User: A glycine, offering no side chain at all, ends one of the helices in the binding site of this target, the NACHT-NTPase and P-loop NTPases N-terminal domain-containing protein from Nectriaceae.

The target sequence, possibly a single domain, is MSVGVGVGDFIKILELVTQARKRFVDAPSQYNGISNDLRNFSNIVQDIDVLLSGCEPGPEQRANLQSIRDDSSSLLSDLLERLDKDREIGVRSTSTTQCVKKAWKRFNWGLDDVQDFRSRISLNLALLNTIEGQLSRY

The starting 72-residue minibinder is MSLKERAEAYLNRLKKAKDSKERLKVIEAFEDFYNFVQDNGEELYSKTELKEFEEVYKEMAKTKEELLKKED

The two are predicted to dock like this:
């Protein structure tokens, strides 16, 4: 199936990453790497959105962008689903500080879980950076 | 890019668009991004950044109107 990737597709990714960023605002420092990765990913997605508004990527770039969109959507949706299992994460207005701390303890990603997420998002970030550089030349 | 630089890039692409198809594509992209910023921007950007973004968006709206008049 020949599938173009549209500008609206990366806006949807931007909304997902923004939802995740909001949930990590009060996260313990062991999750700072994930918070930084989400911020960096948000920035490159915004840059890609601008570039796609003004140019037509080649077929290989389109296929790569489609793969990145699909992988990123799955990765971010899985993260949000994990966060949603504990309604107190990132909902400070309805929870005490103690309740928020306990919710993050229940979230309890270990080093391997954190590194797995970071590796997966970093791959998509690196691919988008490469495509951003390619698109900026024209 | 900063938020202002992204807005300026959309505006520049609108000014460089060669036909109505390209213009529509840029307009739709910027409107989608504008809506994203309106919905989420207070959590992502400073008040100064949002003010600067709004100023560029106003210039974009003016440019859009000027270009659509020429197409009629």

How are its mutants compared?

Advisor: Each is set against the parent, the best design so far. All structures, and all gains or losses in binding, are computed rather than measured.

User: What do R13I and Y45R do together in the binder?

Advisor: R13, in helix 1, hydrogen-bonds to the target's V50 backbone and touches L51 and G54, while loop residue Y45 hydrogen-bonds to target Q46. The mutant is predicted to bind far more weakly. It has no reliable pose, and neither mutation can be singled out.

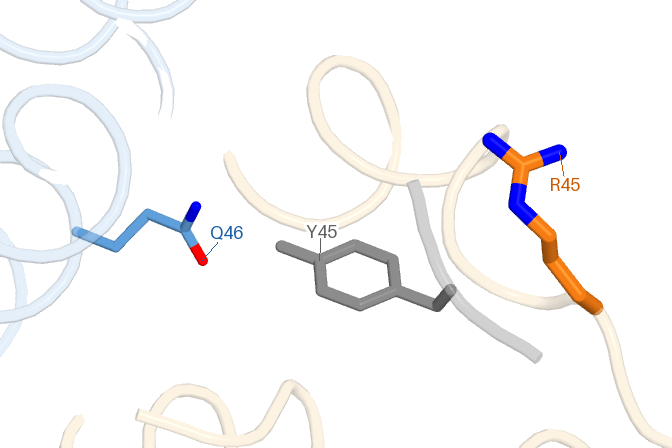
Y45R on the parent's pose near target Q46, with the old side chain gray, the new orange and the target blue. Dashes in these pictures mark polar contacts in a single prediction; the text goes by what most predictions agree on, which may be fewer bonds.

User: What about Y10F?

Advisor: Y10, also in helix 1, hydrogen-bonds to target D49 and rests on V50 and S53. Removing its hydroxyl is predicted to be beneficial, and this mutant becomes the parent. The ring keeps V50 and S53, suggesting that packing matters more here than the hydrogen bond.

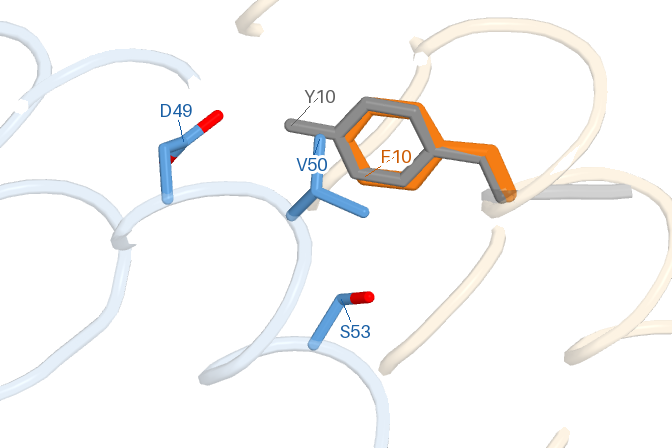
Y10F with target D49, V50 and S53.

User: And R13F with E43D?

Advisor: R13 lies against target V50, L51 and G54, and E43, in helix 2, forms a salt bridge with target K22. The pair is computed to be favorable and is carried forward. D43 keeps the bridge, while F13 gives up the backbone hydrogen bond but adds C55 to its contacts. A flat ring plausibly suits the surface that the glycine leaves open, though either mutation could supply the gain.

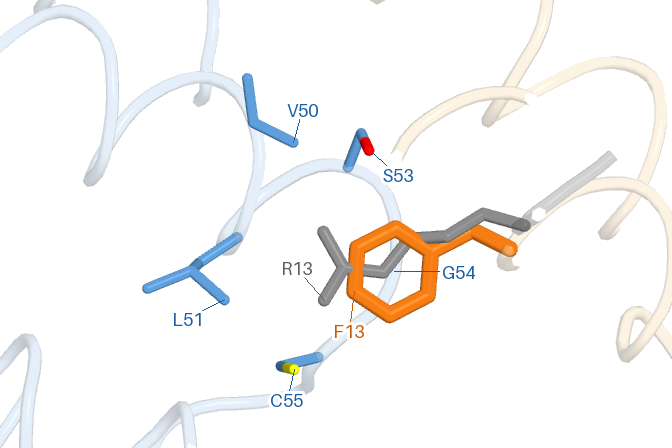
R13F with target V50, L51, S53, G54 and C55.

User: Suppose the binder takes F10I and F13I.

Advisor: Between them, these rings cover target V50, L51 and S53 through C55. Binding is predicted to be much weaker. I10 retains only V50 and I13 only G54, so the shorter, branched side chains probably cannot span this patch.

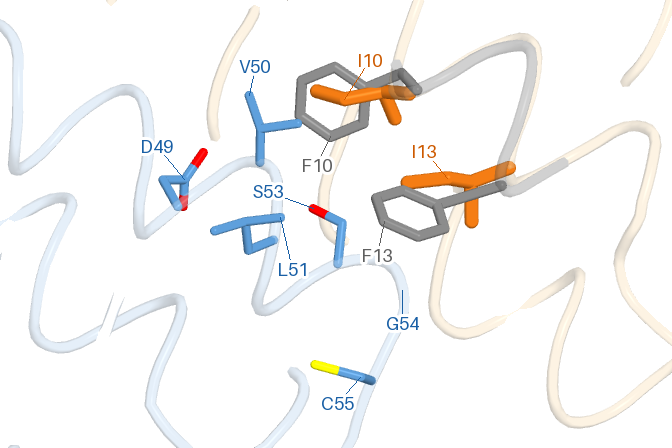
F10I and F13I with target D49, V50, L51, S53, G54 and C55.

User: How does F10V with F36Y fare?

Advisor: F10 sits on target V50 and S53, and F36, in helix 2, on L14, E15 and T18. The combination is predicted to be strongly deleterious. No dependable pose emerges, and the smaller valine, the added hydroxyl or both could be responsible.

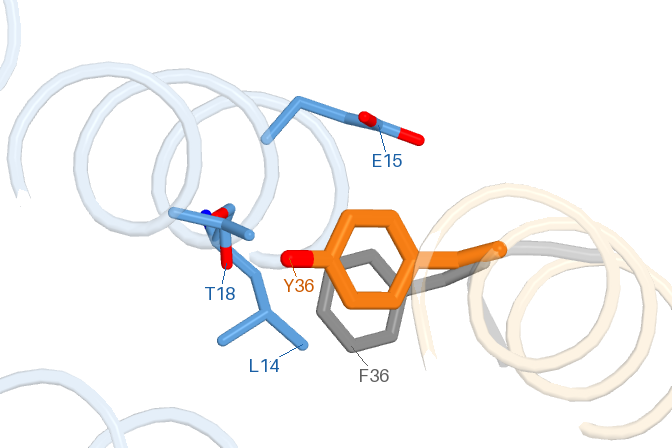
F36Y on the parent's pose, with target L14, E15 and T18.

User: And F36Q alone?

Advisor: This replaces the ring lying across target L14, E15 and T18, and is computed to be highly unfavorable. The binder's placement becomes uncertain. A flexible, polar amide is likely a poor cover for the leucine and the threonine's methyl group.

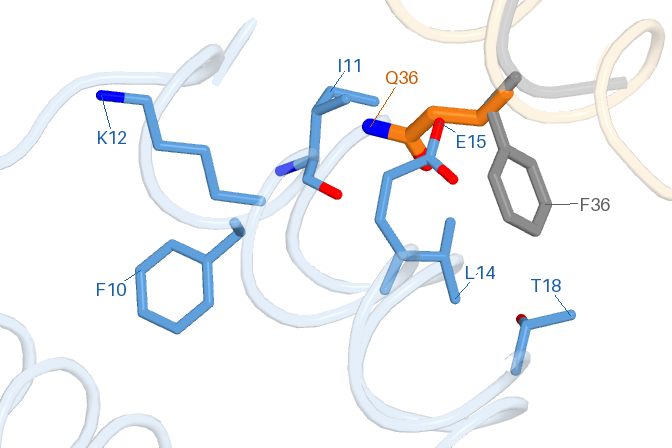
F36Q on the parent's pose, with target F10, I11, K12, L14, E15 and T18.

User: What happens with F33Q and F36R?

Advisor: F33, a helical turn from F36, touches target I11 and Q46, and both rings meet L14. This mutant is predicted to bind much more weakly, with no trustworthy pose. Arginine could in principle pair with target E15, but the loss of nonpolar packing probably dominates.

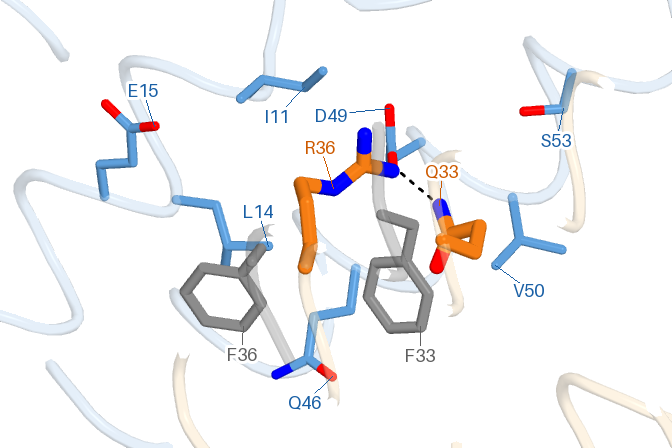
F33Q and F36R with target I11, L14, E15, Q46, D49, V50 and S53.

User: What does L44Q do?

Advisor: L44, at the end of helix 2, only grazes target R21 in this parent. The mutation is predicted to be neutral and is not kept. Q44 hydrogen-bonds to target T18, R21 and Q46, but binder N40 and D43 lose their bonds to K22 and F36 leaves T18, so gains and losses may cancel.

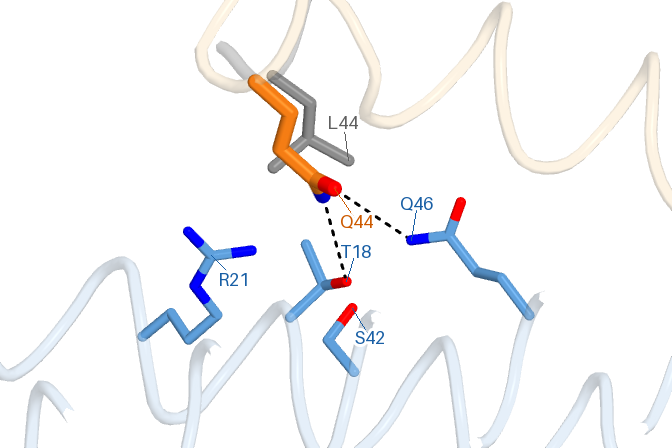
L44Q with target T18, R21, S42 and Q46.

User: And F36K together with L44Q?

Advisor: The parent has F36 on target L14, E15 and T18, and L44 at the fringe of R21. The pair is predicted to be severely deleterious and yields no credible pose. Since L44Q alone changes little, F36K is the likely cause, again suggesting that a charge near E15 cannot replace the ring.

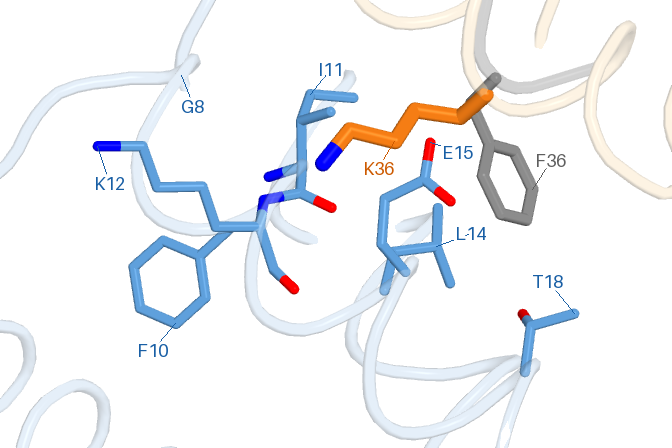
F36K on the parent's pose, with target G8, F10, I11, K12, L14, E15 and T18.

User: What comes of F33H?

Advisor: F33 contacts target I11, L14 and Q46. Histidine there is computed to be very unfavorable. It keeps Q46 and hydrogen-bonds to D49, but loses I11 and L14. The position seems to need a hydrophobic ring, which a polar one cannot mimic.

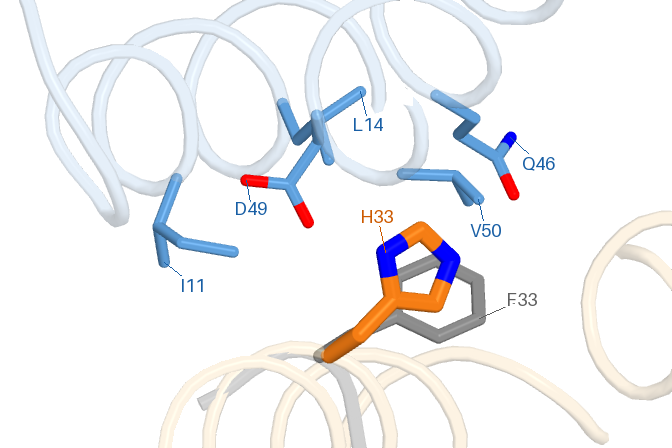
F33H with target I11, L14, Q46, D49 and V50.

User: How about A29S with M60I?

Advisor: A29, in helix 2, nestles against target V7 and S53, while M60, in helix 3, has no lasting target contact. The mutant is predicted to bind more tightly and takes over as parent. S29 touches the same residues and I60 stays off the interface, so the contacts do not explain the gain or assign it to either mutation.

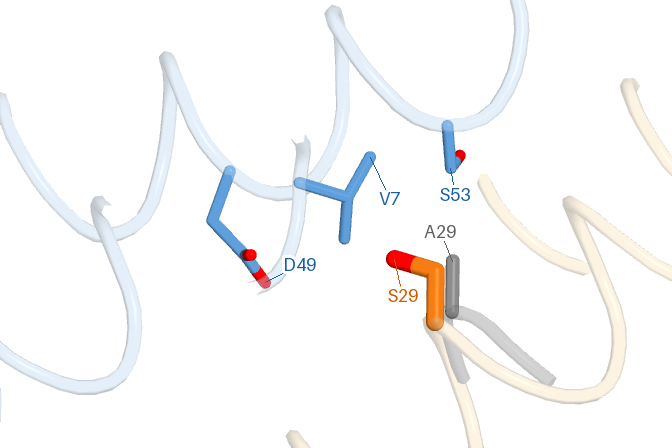
A29S with target V7, D49 and S53.

User: What is the effect of F13E?

Advisor: F13 spreads over target V50, L51, G54 and C55. A large drop in binding is predicted. Glutamate reaches only G54, and its carboxylate presumably suits this uncharged patch poorly. Arginine, though also charged, covers more of it in the starting design.

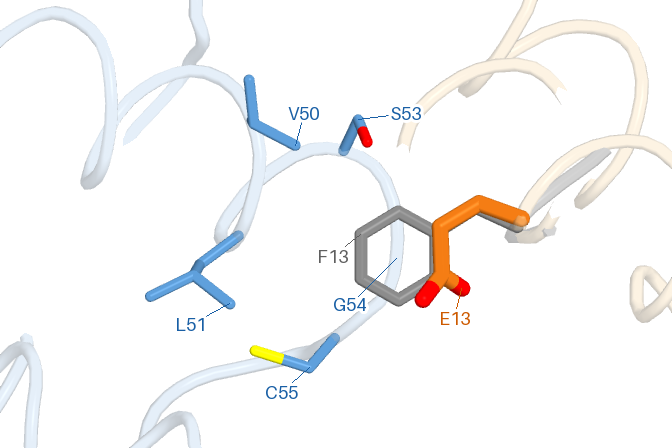
F13E with target V50, L51, S53, G54 and C55.

User: And N12K with L44I?

Advisor: N12, in helix 1, makes no persistent target contact, and L44 now leans on target T18. Predicted binding is essentially unchanged, so the parent stays. Binder K12 also stays clear of the target and I44 shifts to R21, consistent with a tolerant edge of the interface.

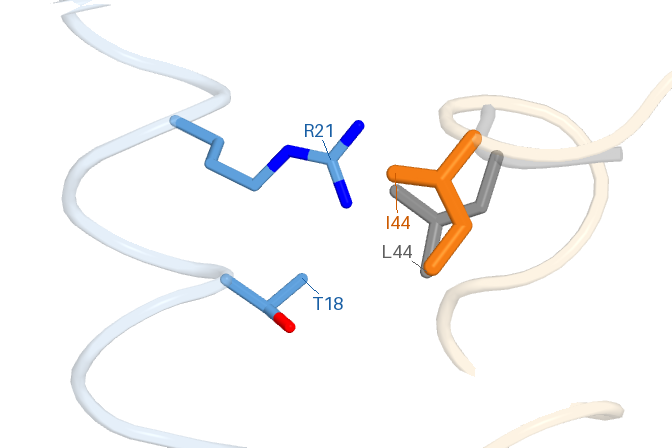
L44I with target T18 and R21.

User: What if the binder carries F33E and L44N?

Advisor: F33 lies on target I11, L14 and Q46, and L44 on T18. Together the mutations are computed to be strongly unfavorable, leaving the pose unresolved. A charge against those nonpolar residues is the likelier culprit, given F33H, but neither mutation is tested alone.

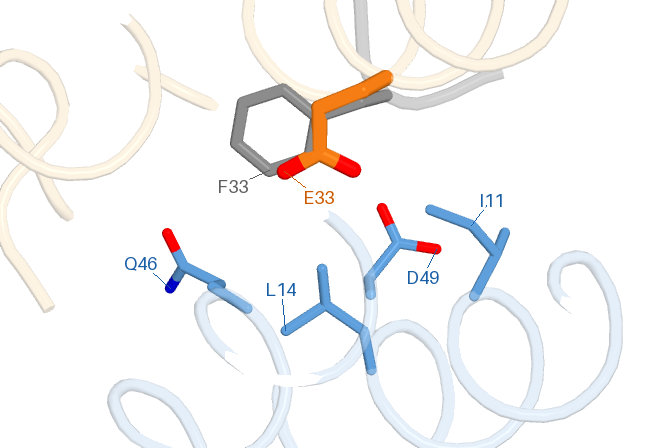
F33E on the parent's pose, with target I11, L14, Q46 and D49.

User: How do M1Y and Y45S turn out?

Advisor: M1, at the binder's tip, touches target D47 and V50 and hydrogen-bonds to D47 through its backbone, while Y45 bonds to Q46. Far weaker binding is predicted. Y1 only rests against D47, and S45, probably too short, loses contact. Either loss could matter.

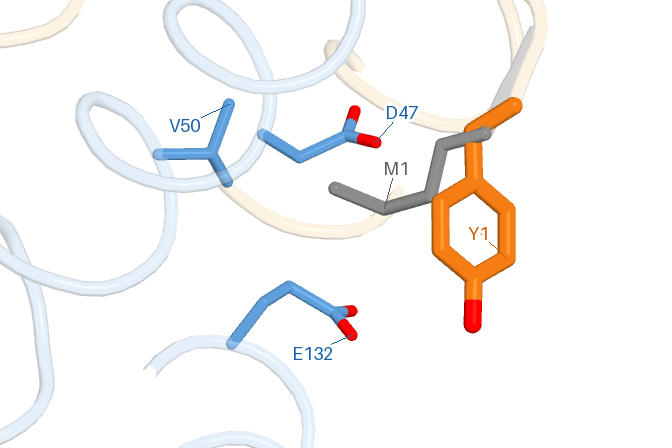
M1Y with target D47, V50 and E132.

User: And R6Y with Y45W?

Advisor: R6, in helix 1, forms a salt bridge with target D47, touches V50, and hydrogen-bonds to the N43 backbone and to Q46, which Y45 also bonds. The pair is predicted to be highly deleterious. The modelled binder moves, putting Y6 on target L123, A126 and L127, and W45 on S119 and L123. The lost polar network may be what holds the original pose.

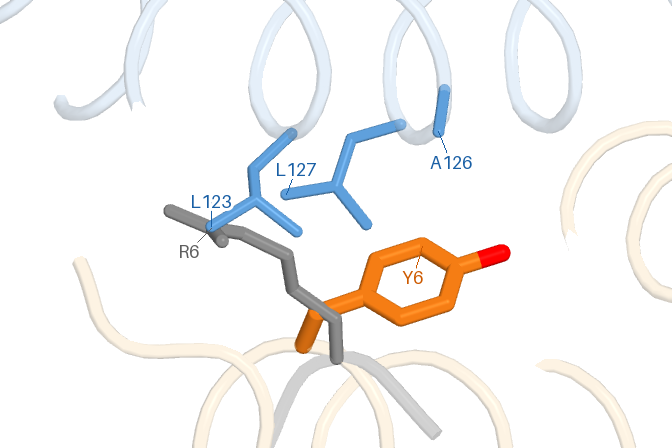
R6Y with target L123, A126 and L127, the old binder laid onto the new pose.

User: Which design is best overall?

Advisor: The one carrying Y10F, R13F, A29S, E43D and M60I, which has a confidently modelled interface and is predicted to bind far more tightly than the start.

Its sequence is MSLKERAEAFLNFLKKAKDSKERLKVIESFEDFYNFVQDNGEDLYSKTELKEFEEVYKEIAKTKEELLKKED

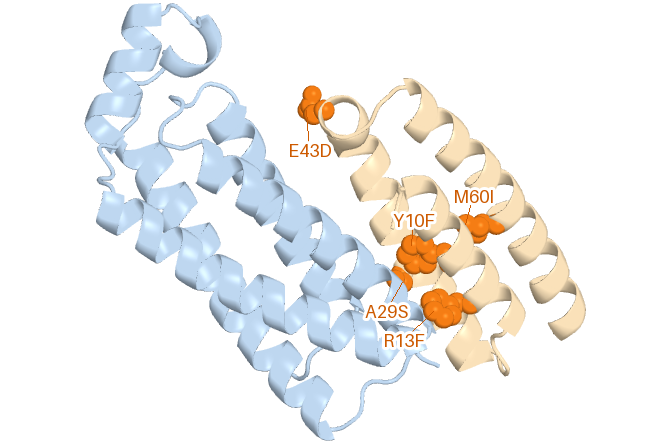
The final complex, with the target pale blue, the binder pale orange and side chains that differ from the start as orange spheres.

User: So what does this target want from a binder?

Advisor: The predictions favor phenylalanines in two groups: binder positions 10 and 13 over the target's V50 to C55 stretch, and 33 and 36 over I11, L14, E15 and T18. Polar contacts surround them, with binder R6 at target D47 and Q46, Y45 at Q46, K25 at E56, and an acidic residue at 43 facing K22, though none is tested in isolation. Small side chains fit at 29, and 44 accepts glutamine or isoleucine. The predictions argue against shrinking the rings to branched side chains, placing glutamate at 13, or making 33 or 36 polar or charged, even for a new hydrogen bond.